Side-chain preferences at a nanobody interface with a DUF718 domain protein

An arginine near the amino terminus of the target, a DUF718 domain protein from leotiomyceta, stands out at the site considered here, placing a positive charge beside a cluster of aromatic rings. The binder is a nanobody that approaches this site mainly through CDR3. Every structure and effect described is a computational prediction, unconfirmed by experiment.

Target sequence: MSDELPRRFAQTIKLKPEHVAEYKQVHARVWPEVLAQNEQCNIRDYSIFYDDQSHYLFASFKYVGTDFASDMKRMAENPRVREWWKMTDAFQESLVPGAVSSESVEPSWWKPIEEVFYQP

Starting nanobody: QVQLQESGGGLVQPGGSLRLSCAASGFTISNYDMGWFRQAPGKEREFVAASRSSTGRTNYADSVKGRFTISTDNAKNTVYLQMNSLNSGDTAVYYCAAALYFSGLGIRPGDVMYWGQGTQVTVSS

Here is the predicted structure of the unmutated complex.
Amino acid sequence: MSDELPRRFAQTIKLKPEHVAEYKQVHARVWPEVLAQNEQCNIRDYSIFYDDQSHYLFASFKYVGTDFASDMKRMAENPRVREWWKMTDAFQESLVPGAVSSESVEPSWWKPIEEVFYQP
Amino acid sequence: QVQLQESGGGLVQPGGSLRLSCAASGFTISNYDMGWFRQAPGKEREFVAASRSSTGRTNYADSVKGRFTISTDNAKNTVYLQMNSLNSGDTAVYYCAAALYFSGLGIRPGDVMYWGQGTQVTVSS
């Protein structure tokens, strides 16, 4: 267990330009219930980066749990998380064809992207 | 609805070959790490092979290296496992699996988002 490789994940989505200030404001004070759910679902080192030229958001995190599918299902069942997603979804434009919301199982709202380099 | 449907299993003699297919619907395999696991009676489900179809990178369990080949056809949304030089230790139910991109191709069962129903491979002497 102590010698297992880290599980790292990255995602991207577009931020609507007219909502940039609002997006930054709500992320300066993320709801405690959302923060707690991330931690309870074994998410660590969660960062969201914004590029103001392309208007893309880039998120990354480490996963330290043992059952990712189960943890993600548990997160999606949390009513406070769903409320948070409804607000943040309204600021975003998915890059995944057919995606409708963060509450949908498939297609995913955020686009998973590949890690091409990592140095511990 | 997401589905993974395996086919191509069956009874084969030692030294023989089989090709498994896994047709995916409800999602696009090029956005996932696709893999094969197997489970022999009374044993834990074990990793066999994985492919990141967007790059063509692959990973294999030591017990199957050089004998098995994973491949994908993104246009058909299908994953394949070519199994050669089969022996009795390969007898198992084989499961197709889809996992979101994590670092590396060492997929554990807990990383899998979608499982297929399984196809039986029996190698009998």

Numbering runs sequentially along each chain and follows no antibody scheme. The arginine is target R7, and the rings are target F9, Y63 and F68. All mutations are in the binder, and each variant is built on the current lead, initially the starting nanobody.

What Y32H+F102I+R108H+M113K does to predicted binding is weaken it greatly. In the current lead, binder F102 rests against target R7 and all three rings, binder M113 covers target F68 and A69, binder R108 lies along target R7, and binder Y32 hydrogen-bonds to target E106. The variant cannot be placed reliably on the target. Lost hydrophobic packing is a plausible cause, but no single mutation can be blamed.

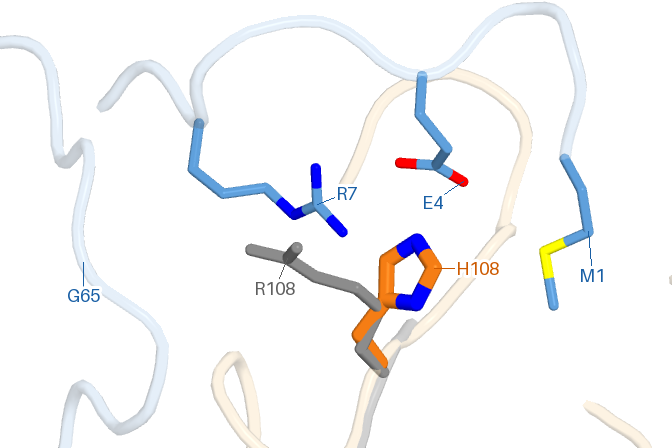
R108H near target M1, E4, R7 and G65, with the old side chain gray, the new one orange and target residues blue. In every panel, a dashed line is a polar contact in that particular model; only those that persist from model to model count as bonds in the text.

Carrying G110R, the modelled complex appears far less stable than the current lead. Binder G110, in CDR3, forms a main-chain hydrogen bond with target F68. Arginine adds bulk and charge where there was no side chain, but without a dependable pose its contacts are unknown.

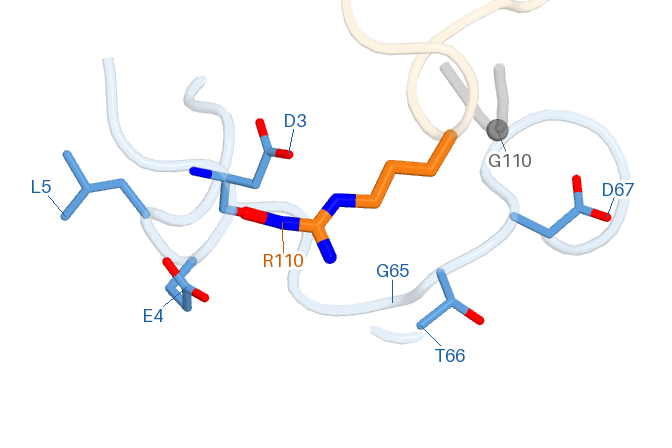
G110R beside target D3, E4, L5, G65, T66 and D67.

For Y32F+S54G+F102Y+D111T, the computed verdict is strongly detrimental. The mutations remove the hydroxyl of binder Y32, add one to the closely packed binder F102, and trim binder S54, which only grazes target E114. They also remove the carboxylate through which binder D111 pairs with target R7. Losing that salt bridge may be costly, although no clear binding mode emerges to separate the effects.

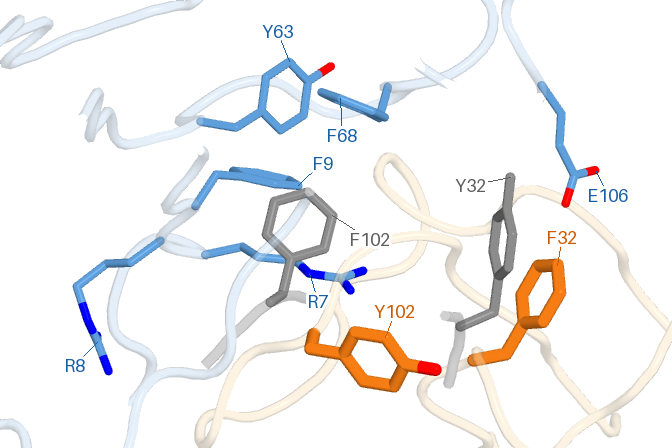
F102Y and Y32F with target R7, F9, Y63, F68 and E106.

With G110K in place, the binder is predicted to underperform the current lead. The loss is smaller than with arginine, but the placement is again uncertain, as is the fate of the main-chain bond to target F68. The starting loop seems to accommodate a long cation poorly here, perhaps because binder R108 and target R7 already bring positive charges together nearby.

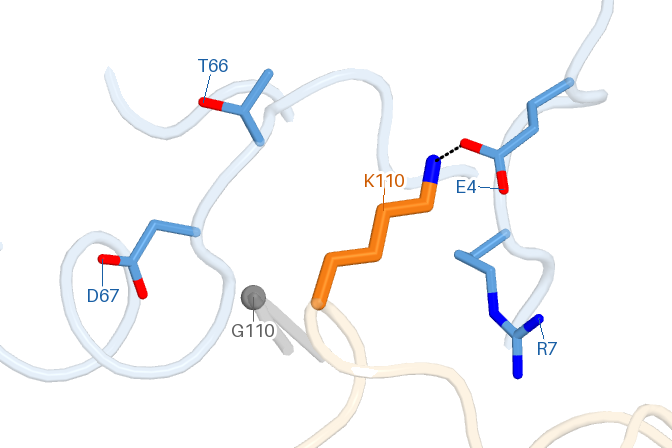
G110K beside target E4, R7, T66 and D67.

The expected effect of Y32H+S54Q+Y101N+Y114K is to weaken binding severely. Three binder tyrosines disappear together: Y32 and Y114, which hydrogen-bond to target E106, and Y101, which leans on target P112. Their polar replacements offer less packing surface, a possible explanation that the poorly defined complex cannot confirm.

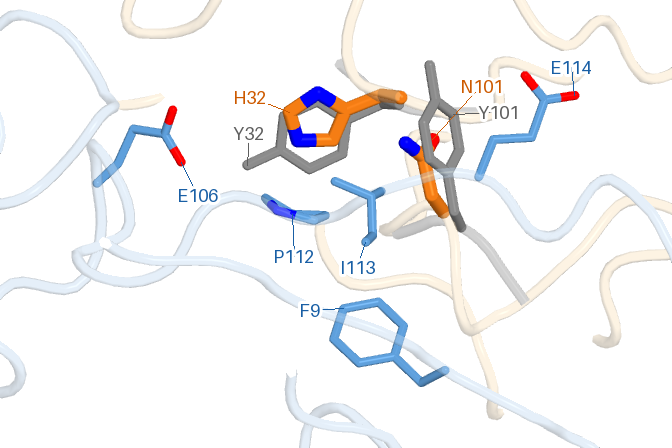
Y101N and Y32H, overlaid on the earlier pose, with target F9, E106 and P112.

Carrying L100I+Y101F+S103F+D111Q, the complex is predicted to be much less stable than the current lead. Binder L100 and Y101 ordinarily touch target F9 and P112, respectively, while binder S103 hydrogen-bonds to the backbone of target R8 in a strand. No trustworthy pose results. Phenylalanine may be too large for the serine's place, and glutamine cannot preserve the salt bridge to target R7.

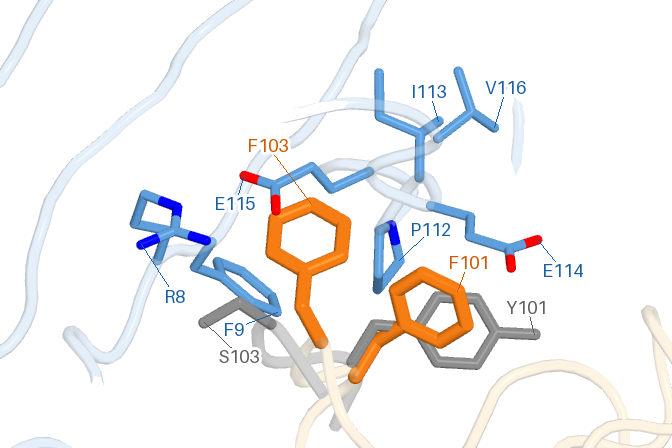
S103F and Y101F, overlaid on the earlier pose, with target R8, F9 and P112 to V116.

For Y32K, the computed verdict is beneficial. In CDR1, the tyrosine's hydrogen bond and packing with target E106 give way to a salt bridge, suggesting that this loop glutamate is better served by a countercharge than by a ring. Elsewhere, binder Y114 settles against the same glutamate, and binder S103 and R108 gain hydrogen bonds to target R7 and L5, respectively, while binder M113 draws away from target A69. This variant becomes the current lead.

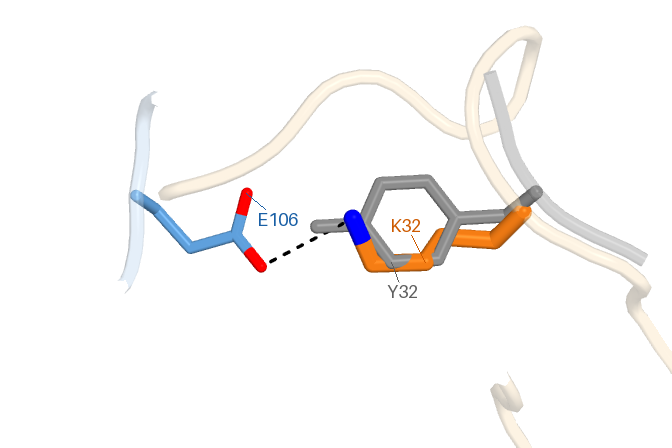
Y32K beside target E106.

With G106H+R108S+G110R+M113L in place, the binder is predicted to outbind the current lead. Binder R110 keeps the main-chain bond to target F68, lies against target R7 and T66, and hydrogen-bonds to the backbone of target D3, L5 and G65. Arginine's several donors suit such a gathering of carbonyls, despite the like charge of target R7. Binder S108 gives up its predecessor's bonds to target D3 and L5, including a salt bridge, but hydrogen-bonds to target R7. Binder L113 restores packing against target F68 and A69, whereas binder H106 loses the glycine's backbone bond to target R7.

G110R is harmful alone in the starting nanobody, so its value appears to depend on context. Removing binder R108 may free space and relieve charge crowding, though no variant isolates this. All four mutations are carried forward.

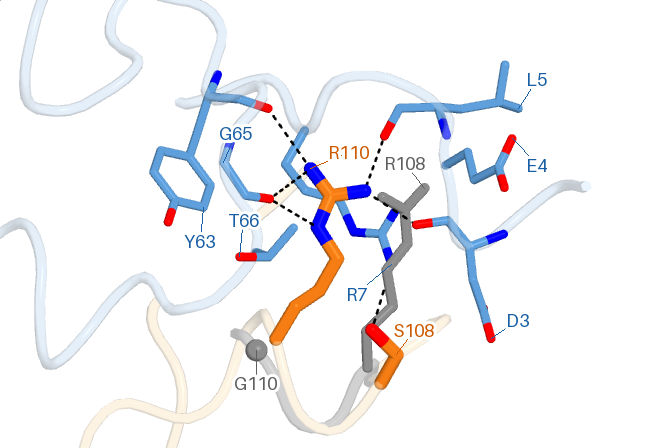
G110R and R108S with target D3, L5, R7, G65 and T66.

What Y101M does to modelled binding is strengthen it. Methionine lies against target P112 just as tyrosine does, so the contacts do not explain the gain. A flexible nonpolar chain may simply fit the proline more comfortably. The mutation joins the current lead.

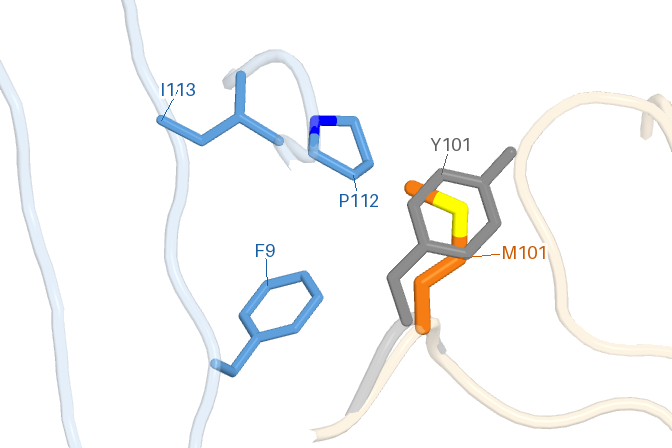
Y101M with target F9, P112 and I113.

Carrying G26R+H106Y+D111Q+L113D, the modelled complex appears far less stable than the current lead. Binder Q111 still touches target R7, but the salt bridge passes to binder D113, which abandons the leucine's packing on target F68 and A69. Binder positions 26 and 106 make little contact before or after. The nanobody shifts and gains a few contacts elsewhere, while binder L100 leaves target F9 and binder F102 leaves target F68. A relocated ion pair apparently cannot make up for the uncovered aromatic surface.

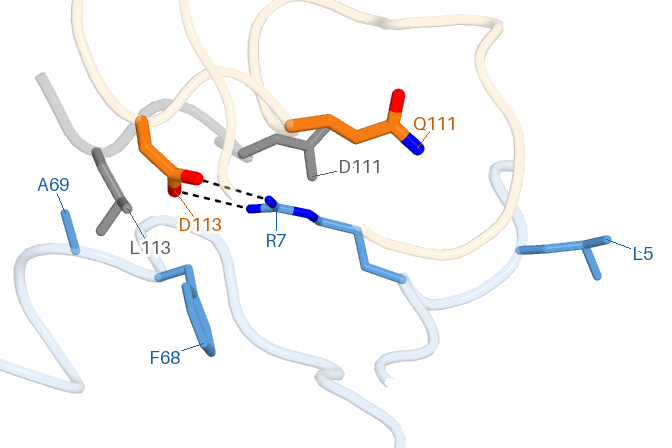
L113D and D111Q with target L5, R7, F68 and A69.

For N31R+L100F+S108G+R110N, the predicted verdict is heavily detrimental. Binder N110 reaches only target T66 and D67, in place of the arginine's wide network, and binder G108 loses the hydrogen bond to target R7. Binder F100 adds contact with target A69, while binder R31 remains peripheral. As the pose moves, binder M101 parts from target P112 and binder L113 from target F68. The lost hydrogen bonds probably matter, although the larger ring could also contribute to the displacement.

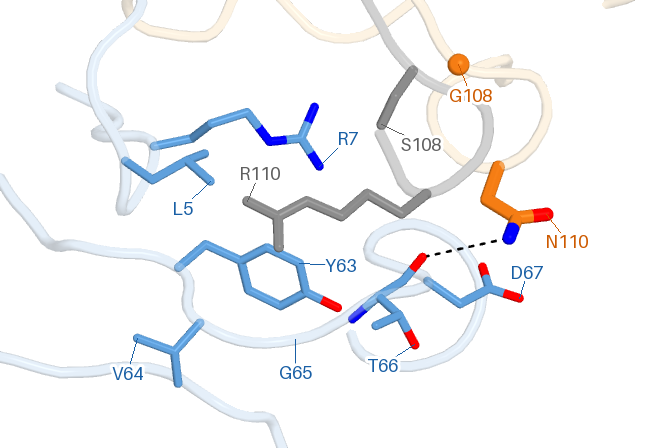
R110N and S108G with target L5, R7 and Y63 to D67.

With R110Y in place, the binder is expected to fall far short of the current lead. The variant has no well-defined position on the target. A single hydroxyl presumably cannot stand in for a guanidinium group that engages the backbone of target D3, L5 and G65 at once.

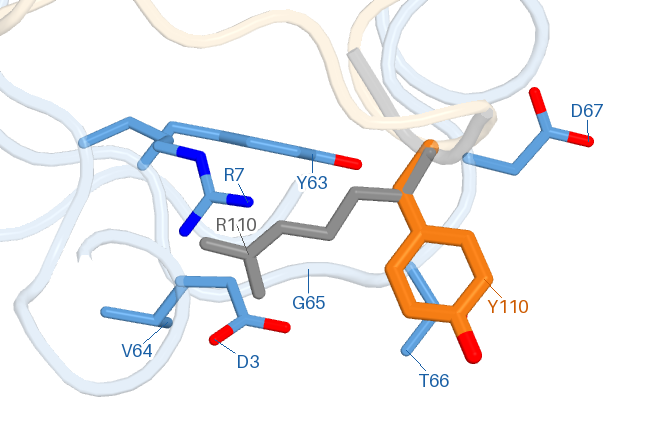
R110Y with target D3, R7 and Y63 to D67.

The computed effect of R110W is to weaken binding sharply. Tryptophan offers a broad, rigid ring with one donor, and again no reliable pose is found. Together with the tyrosine result, this suggests that arginine's reach and hydrogen bonding, more than its size, suit this stretch of target backbone.

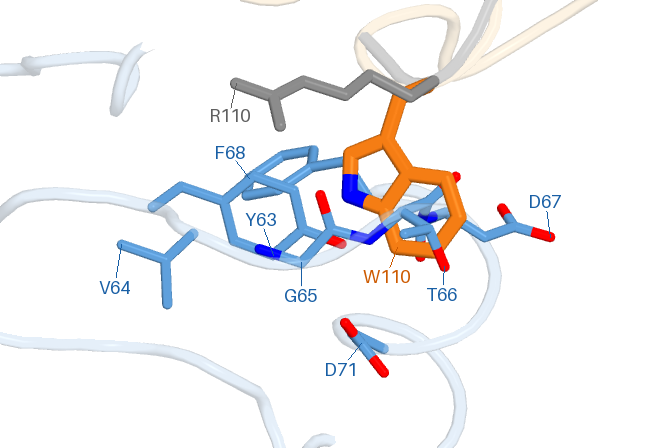
R110W, overlaid on the earlier pose, with target Y63 to F68 and D71.

Carrying K32R+F102L+L113V+Y114L, the complex is predicted to be much less stable than the current lead. Binder R32 retains the salt bridge to target E106 and adds a bond to the backbone of target V105, but the three smaller side chains each lose something. Binder L102 no longer reaches target F68, binder V113 misses target A69, and binder L114 lets go of target E106. Binder S103 also detaches from target R8. The penalty plausibly reflects these accumulated losses.

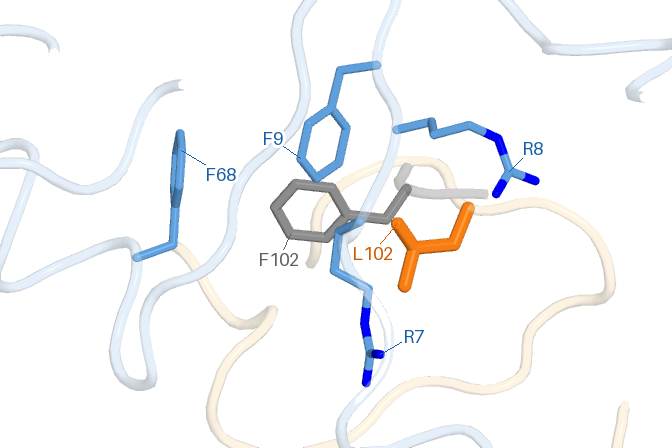
F102L with target R7, R8, F9 and F68.

For F27L, the computed verdict is inconsequential. Leucine rests against target E106 as phenylalanine does, so this CDR1 contact seems not to require a ring. Binder M101 gains contact with target I113, and binder S108 loses its packing against target D3. The current lead keeps its phenylalanine.

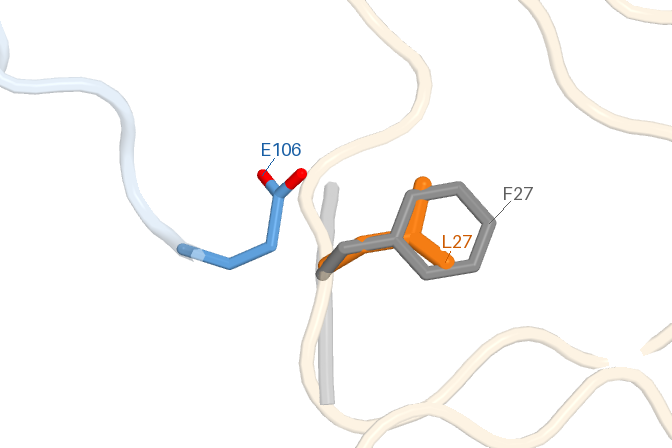
F27L beside target E106.

With D111K in place, the nanobody is predicted to bind far more weakly than the current lead. Lysine lies against target R7 and Y63, but replaces a salt bridge with a like charge. Binder S108 loses its hydrogen bond to target R7, and binder R110 loses those to target D3 and L5. This single mutation suggests that the aspartate both engages the target's arginine and makes the nearby binder arginine tolerable.

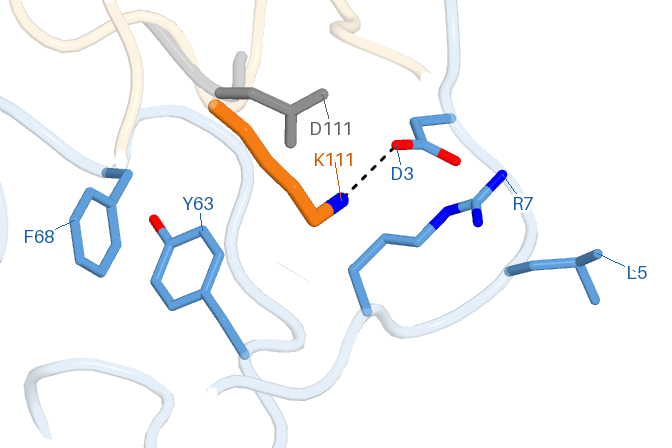
D111K with target D3, L5, R7, Y63 and F68.

The best design overall carries Y32K+Y101M+G106H+R108S+G110R+M113L. It is predicted to bind far better than the starting nanobody, and its interface is modelled with confidence.

Final nanobody: QVQLQESGGGLVQPGGSLRLSCAASGFTISNKDMGWFRQAPGKEREFVAASRSSTGRTNYADSVKGRFTISTDNAKNTVYLQMNSLNSGDTAVYYCAAALMFSGLHISPRDVLYWGQGTQVTVSS

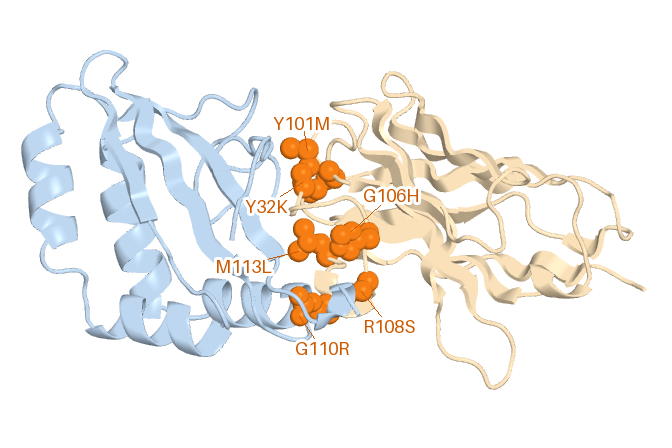
The final complex, with the target pale blue, the binder pale orange and the side chains that differ from the start shown as orange spheres.

The predictions favor a binder that meets target R7 with an acid at position 111 and a small hydrogen-bonding residue at 108. In that setting they favor arginine at binder 110, reaching the backbone of target D3, L5 and G65. Nonpolar packing comes from binder L100, F102 and L113 over target F9, F68 and A69, with methionine preferred to tyrosine at binder 101 against target P112. Target E106 is best matched by lysine at binder 32, accompanied by binder Y114 and either phenylalanine or leucine at binder 27. Binder S103 holds the backbone of target R8 and binder R52 pairs with target E114, although neither is tested alone.

The predictions disfavor a positive charge at binder 111, aromatic residues at binder 110, and a long cation at that position in the otherwise unchanged starting loop. With less certainty about the individual mutations, they also disfavor combinations that shrink the side chains covering the target's aromatic patch or make them polar.